# Side-chain substitutions in a minibinder against an N-acetyltransferase domain

The binder covered a surface made up of a short strand, neighboring loops and one face of a helix on its target, an N-acetyltransferase domain-containing protein from Pseudomonadota. The binder itself was a helical miniprotein of 86 residues.

Target sequence: MTPPNTQTAVVHDAANHRFTTHVDGYEGYVEYDMDGDVLVILHTIVPAEIGGRGIGAALTAAVLRHAREHALKIRPVCSYASAYMKRHPEYADLLAPGVSDLG

Starting binder sequence: SARREIIRLVEGREVSVREVADLANEELGKYGLPHYEVVREALDEGKVDEARELLVLIARQESRSPRVARIQRRAARRVLERLRAQ

The predicted pose of the binder on its target:
Amino acid sequence: MTPPNTQTAVVHDAANHRFTTHVDGYEGYVEYDMDGDVLVILHTIVPAEIGGRGIGAALTAAVLRHAREHALKIRPVCSYASAYMKRHPEYADLLAPGVSDLG
Amino acid sequence: SARREIIRLVEGREVSVREVADLANEELGKYGLPHYEVVREALDEGKVDEARELLVLIARQESRSPRVARIQRRAARRVLERLRAQ
Repeated sequence: MTPPNTQTAVVHDAANHRFTTHVDGYEGYVEYDMDGDVLVILHTIVPAEIGGRGIGAALTAAVLRHAREHALKIRPVCSYASAYMKRHPEYADLLAPGVSDLG
Repeated sequence: SARREIIRLVEGREVSVREVADLANEELGKYGLPHYEVVREALDEGKVDEARELLVLIARQESRSPRVARIQRRAARRVLERLRAQ
């Protein structure tokens, strides 16, 4: 399977601490910070023009795959990321210590 | 607060989970915040109980960003107002 176009690809912009994607000329992104080996998901932004199309899920999945590949833990400060991980227990092992308290 | 009232209504099954999620996504979507989209996804899979749980989880949390927190509080008030107007 080839990417259908750049609007579905998630790019890791490590220099700016973002995972980004472009869809229909709009940019969605996850912004994060690093706390040692913990990737702290700060914000998930998906413009309304491309909302409801699974963009937030695609961005978050890319972050979680990156964390698994690089032996990082996740602190999902962003409400979207927190709820996403709750819904996808296959990523529960990535939660940083003390994060089980989601609310 | 508006968030606590929305939680009470949802947990008490006094309002539609889908209606609340649709309104919340509309209000937050104005600012690019997709917080309630996972609720819509669960609903689209027919998992109403999971969707309700996710909605309560999201509504209970508040961003550590003052700007986003203000947006969340405003959105909650708007959602509650729109629910009451129906």

On the target, the strand from His43 to Ile45 led into a loop containing Val46, Pro47, Ala48, Gly51 and Gly52. The target helix presented Ser79, Tyr80, Ser82 and Ala83, followed by the positively charged Lys86 and Arg87. The binder met this surface mainly with its third and fourth helices and adjoining loops.

Each variant was made from the best design so far, called the parent, and all substitutions were in the binder. The structures and the effects on binding were both predicted by computation, not measured.

1. E37L+A42K changed two positions in binder helix 3, where Glu37 hydrogen-bonded to the backbone of target Gly52 and Ala42 grazed target Arg87. The variant was expected to be a much weaker binder than the parent. It could not be placed reliably on the target, so its contacts were unknown. Leucine cannot make the side-chain hydrogen bond, and lysine may have repelled the arginine.

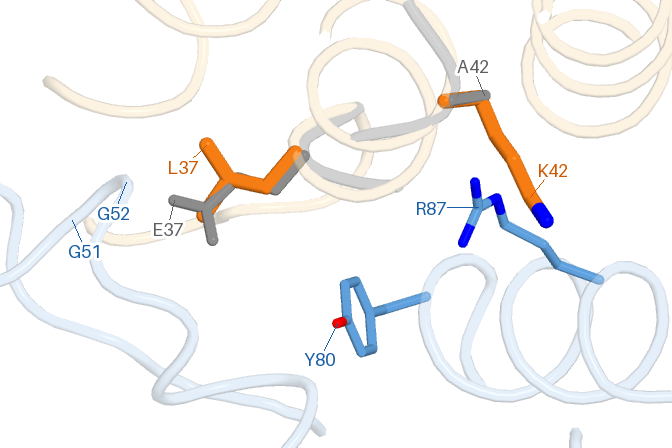
E37L+A42K overlaid on the parent's pose, with old side chains in gray, new ones in orange and target Gly51, Gly52, Tyr80 and Arg87 in blue. The close-ups each come from a single predicted structure, whose polar contacts are dashed; a bond that most other predictions lack is treated as absent in the text.

2. G32L+L57T replaced a loop glycine whose backbone hydrogen-bonded to that of target Val46, and a helix 4 leucine resting against target Ala83, Lys86 and Leu102. A much weaker binder was expected, with no dependable position on the target. The loop may have needed glycine's conformational freedom, or threonine may have been too small and polar to replace leucine.

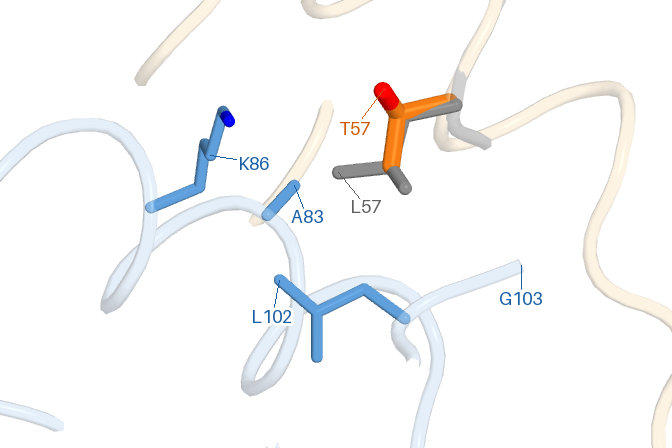
L57T overlaid on the parent's pose, near target Ala83, Lys86 and Leu102.

3. E37A+E45P exchanged two glutamates in helix 3: Glu37, hydrogen-bonded to target Gly52, and Glu45, which formed a salt bridge with target Arg87. This pair was expected to make a far weaker binder, and the complex was uncertain. Neither new side chain could supply the old interaction, and proline may also have distorted the helix.

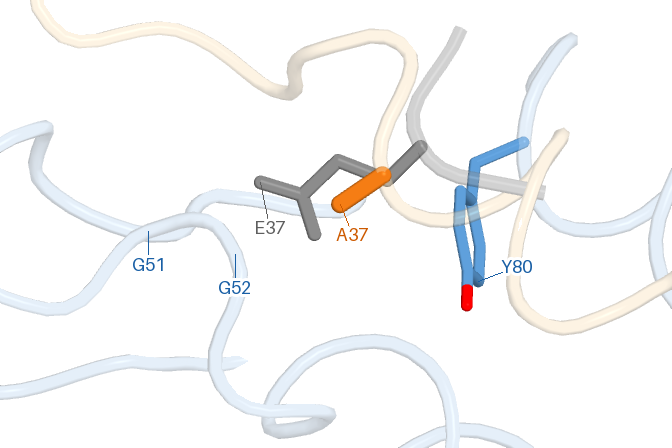
E37A overlaid on the parent's pose, near target Gly51, Gly52 and Tyr80.

4. E41F put an aromatic ring in helix 3, where Glu41 lightly touched target Gly54, Tyr80 and Arg87. The variant was expected to be a weaker binder, and its placement was unresolved. The glutamate's faint contacts did not explain the loss, although its charge may have suited the nearby arginine.

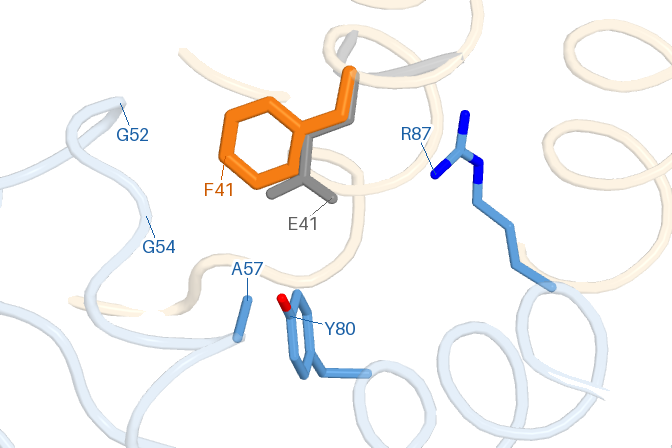
E41F overlaid on the parent's pose, near target Gly54, Tyr80 and Arg87.

5. In E50K+Q61R, basic residues replaced Glu50 of helix 4, salt-bridged to target Arg87, and Gln61 of the following loop, hydrogen-bonded to target Ser82. The expectation was a much weaker binder, and no reliable complex emerged. Reversing the charge beside the target arginine was a plausible cause, but its effect could not be separated from that of Q61R.

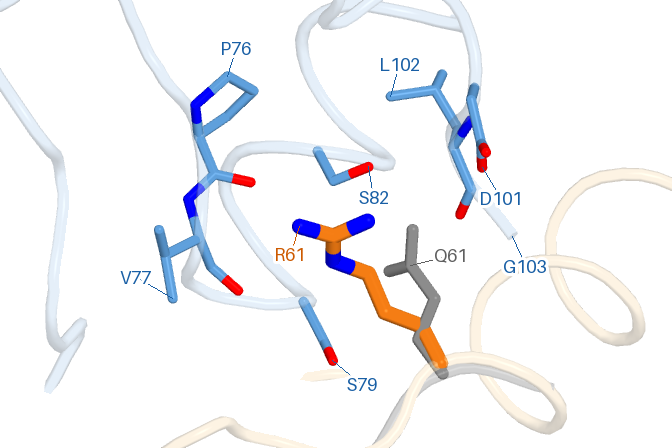
Q61R overlaid on the parent's pose, near target Ser79, Ser82 and Leu102.

6. V38Y+Q61V altered Val38 in helix 3, which sat against target Tyr80 and Ala83, along with Gln61, the partner of target Ser82. The result was expected to be a far weaker binder, with an uncertain orientation. Tyrosine may have been too large for the valine's space, while a valine at position 61 offered no side-chain hydrogen bond.

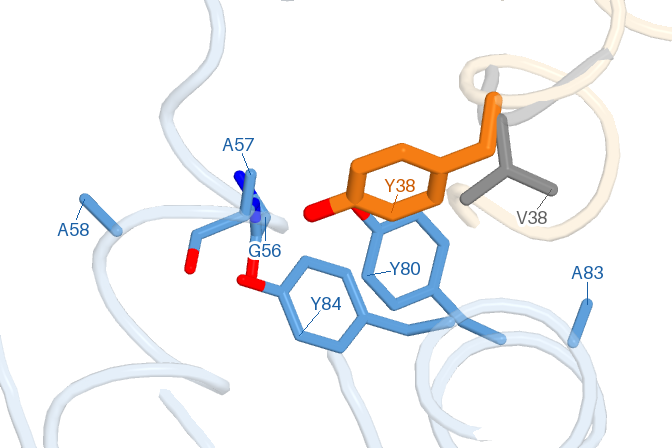
V38Y overlaid on the parent's pose, near target Tyr80, Ala83 and Tyr84.

7. E41Y+E50L replaced Glu41, in light contact with target Gly54, Tyr80 and Arg87, and Glu50, salt-bridged to that arginine. A much weaker binder was expected, and its contacts could not be assigned. Removing two negative charges probably left the binder poorly matched to the basic end of the target helix.

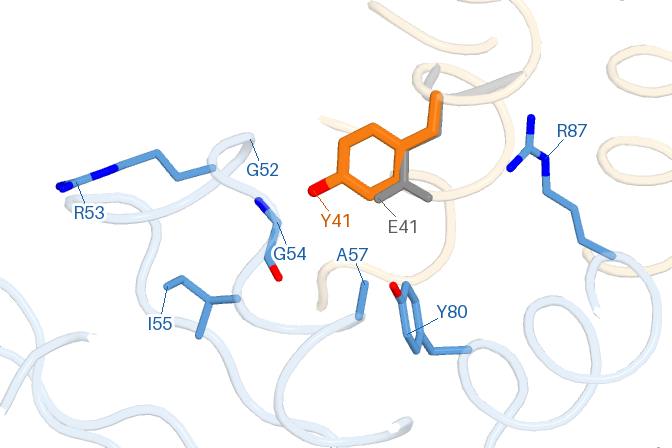
E41Y overlaid on the parent's pose, near target Gly54, Tyr80 and Arg87.

8. G29Y added a large side chain to helix 2, where Gly29 only brushed target Ala48. The variant was expected to be a much stronger binder and became the parent. Tyr29 lay against target Ala48 and Gly51 and hydrogen-bonded to the backbone of target Gly52. Small residues leave a loop's backbone accessible, which probably suited a side chain combining a flat ring with a hydroxyl group.

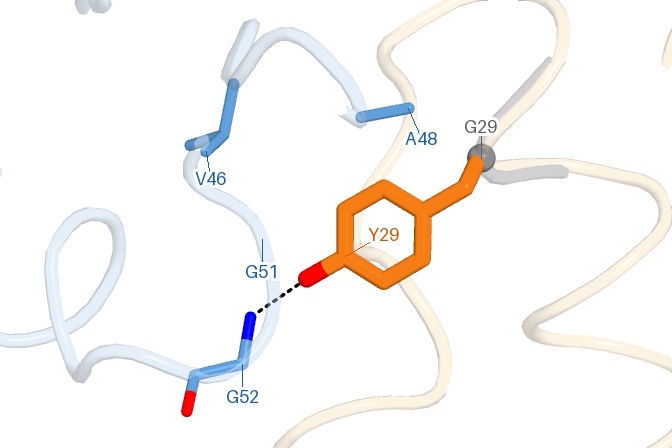
G29Y with target Val46, Ala48, Gly51 and Gly52.

9. H35W+E53D enlarged His35 of helix 3, which rested on target Ser79, and shortened Glu53 of helix 4, which formed a salt bridge with target Lys86. A stronger binder was expected, and both substitutions were carried forward. Trp35 reached target Tyr80 as well as Ser79, whereas Asp53 had no persistent target contact. The broader ring may have outweighed the loss of the salt bridge.

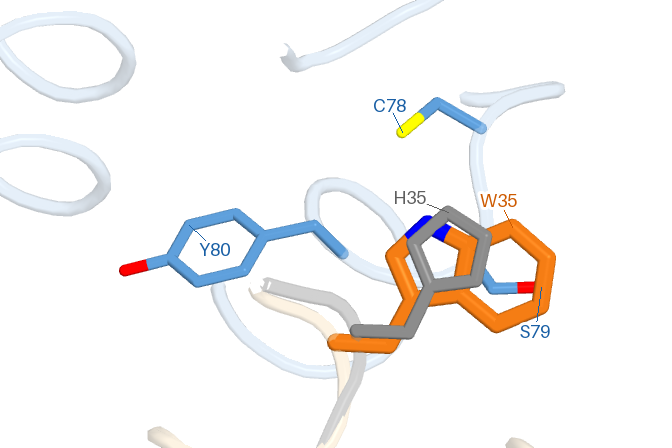
H35W with target Cys78, Ser79 and Tyr80.

10. W35H put histidine back in place of the tryptophan lying against target Ser79 and Tyr80, while retaining Asp53. This variant was expected to be a much weaker binder than the parent. His35 kept only the contact with target Ser79. The single substitution isolated the value of tryptophan, probably its packing against target Tyr80, and suggested that E53D had not supplied the preceding gain.

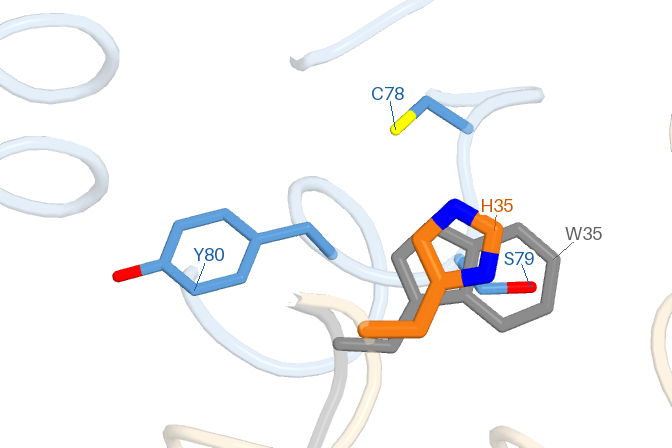
W35H with target Cys78, Ser79 and Tyr80.

11. V38T+E41V changed Val38, now nestled against target Tyr80, Ala83 and Arg87, and Glu41, which grazed the same arginine. Together they were expected to give a far weaker binder, with no trustworthy placement. Threonine resembles valine in shape but may have brought a hydroxyl into a largely nonpolar contact. Losing the glutamate could also have been responsible.

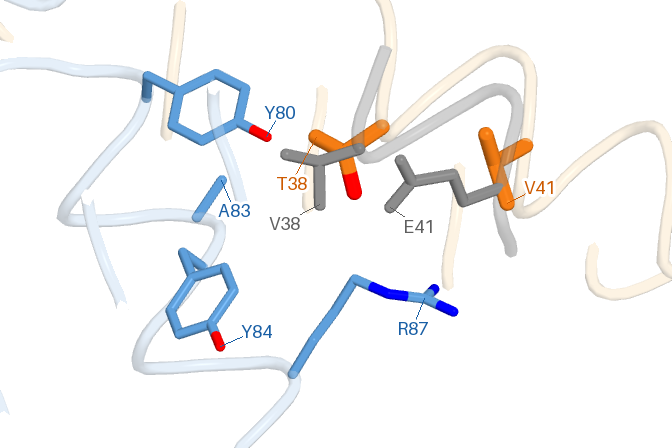
V38T+E41V with target Tyr80, Ala83, Tyr84 and Arg87.

12. E37T+Q61T replaced Glu37, by now only just touching target Gly52, and Gln61, which hydrogen-bonded to target Ser79 and Ser82. The variant was expected to be a much weaker binder, and its interface was unresolved. Threonine may have been too short to reach both serines, and its branched side chain may have suited helix 3 poorly.

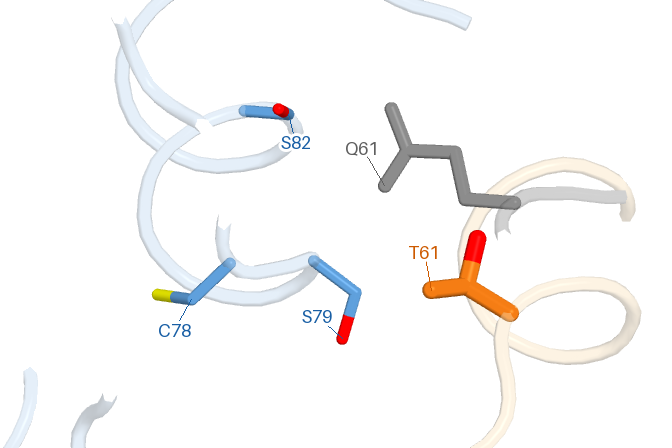
Q61T with target Cys78, Ser79 and Ser82.

13. E41R reversed the charge of Glu41, which made glancing contact with target Arg87. This alone was expected to produce a much weaker binder, with no reliable bound arrangement. Repulsion between the arginines was a plausible reason. A preference for negative charge here would also fit the variants that carried phenylalanine, tyrosine or valine.

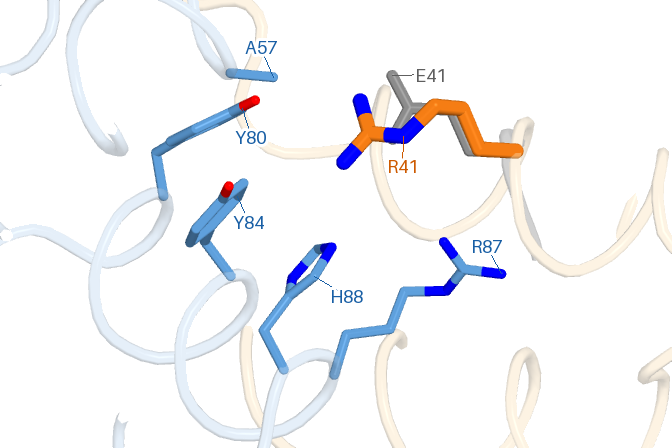
E41R overlaid on the parent's pose, near target Tyr80, Tyr84 and Arg87.

14. E50V+Q61M put nonpolar residues in place of Glu50, paired with target Arg87, and Gln61, hydrogen-bonded to target Ser79 and Ser82. A far weaker binder was expected. Its position on the target was uncertain, but the loss of either set of polar interactions could have accounted for the result.

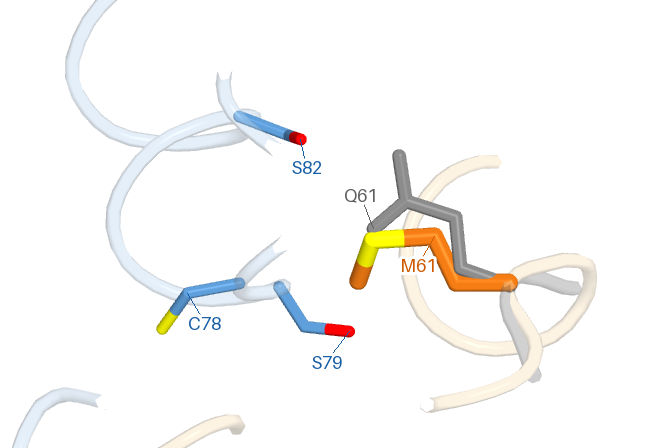
Q61M overlaid on the parent's pose, near target Cys78, Ser79 and Ser82.

15. E50W changed only Glu50, a salt-bridge partner of target Arg87. The variant was expected to be a much weaker binder and could not be positioned with confidence. Although tryptophan can stack against arginine, it apparently did not replace the charge pairing, in keeping with the earlier variants at this position.

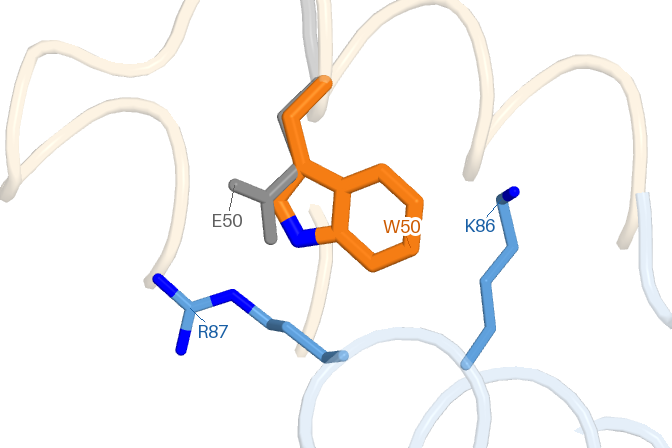
E50W overlaid on the parent's pose, near target Lys86 and Arg87.

16. E37D+V68I shortened Glu37, which skimmed target Gly52, and enlarged Val68 of helix 5, which skimmed target His43. The variant was expected to be a stronger binder and became the parent. Both new residues kept those marginal contacts, while binder Tyr29 gained packing against target Pro47. A small shift in fit may have helped, but neither substitution could be credited alone.

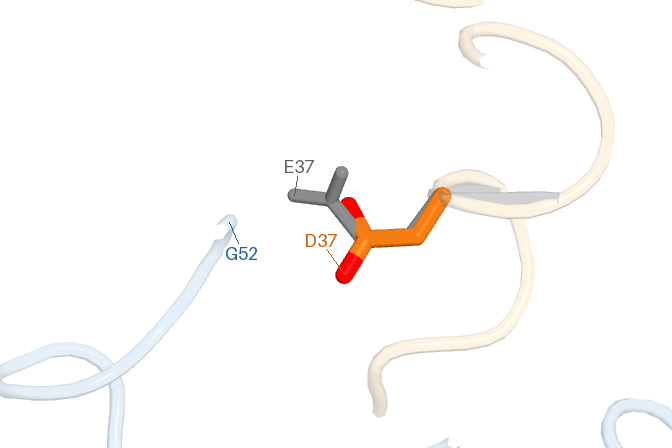
E37D with target Gly52.

17. L33F+I58M altered loop residue Leu33, in faint contact with target Thr44 and Ile45, and Ile58 of helix 4, set against target Ala83. The expectation was a much weaker binder, even though Phe33 packed against target Ile45 and Met58 still met the alanine. Elsewhere, binder Tyr29 lost target Pro47, Leu57 lost target Ala83, and Gln61 lost its hydrogen bond to target Ser82. Accommodating the new side chains may have displaced the rest of the interface.

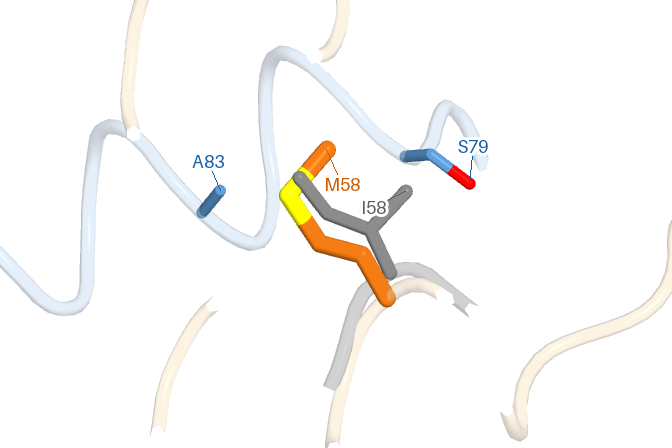
I58M with target Ser79 and Ala83.

18. E50R+L57D replaced Glu50, salt-bridged to target Arg87, and Leu57, lying against target Ala83, Lys86 and Leu102. This variant was expected to be a much weaker binder. Asp57 formed a salt bridge with target Lys86 in place of the leucine's packing, Arg50 brought a positive charge close to target Arg87, and binder Tyr29 lost contact with target Pro47. The new salt bridge apparently could not offset the repulsion and lost packing.

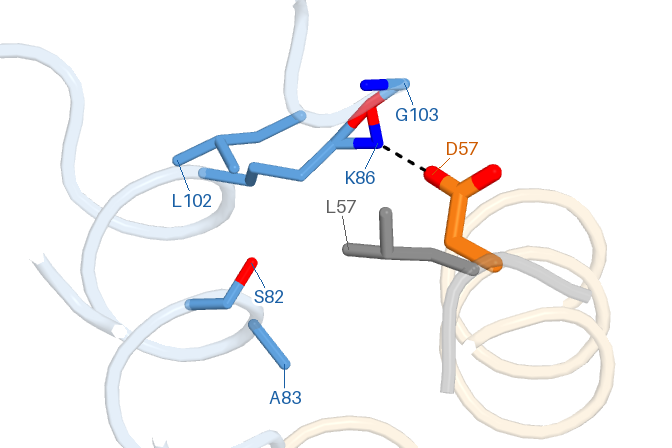
L57D with target Ala83, Lys86 and Leu102.

The best design overall was variant 16, carrying G29Y+H35W+E37D+E53D+V68I. It was expected to be a much stronger binder than the starting design, and its interface was predicted with confidence.

Final binder sequence: SARREIIRLVEGREVSVREVADLANEELYKYGLPWYDVVREALDEGKVDEARDLLVLIARQESRSPRIARIQRRAARRVLERLRAQ

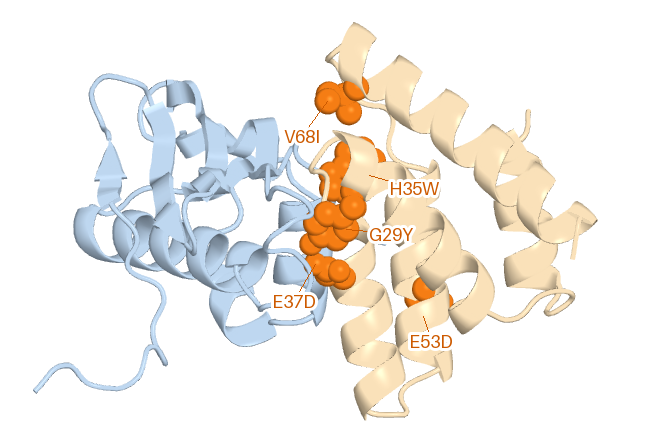
The final complex, with the target in pale blue, the binder in pale orange and the side chains that differ from the start as orange spheres.

Against this target, the predictions favored aromatic side chains at two binder positions: tyrosine at 29, covering the target loop from Val46 to Gly51, and tryptophan at 35, against target Ser79 and Tyr80. Single substitutions supported both. They also supported keeping glutamate at 41 and 50 near target Arg87, which formed salt bridges with binder Glu45 and Glu50.

The rest of the favored interface was tested only in pairs or left unchanged. Binder Gly32 made a backbone hydrogen bond to target Val46, and Gln61 offered a polar amide to target Ser79 and Ser82. Binder Pro34, Val38, Leu54, Leu57 and Ile58 supplied nonpolar packing around target Tyr80 and Ala83, and position 37 stayed acidic. The predictions disfavored variants that removed acids or added positive charge near target Arg87, put polar residues at 38 or 57, replaced Gln61, or gained a local contact at the expense of established ones.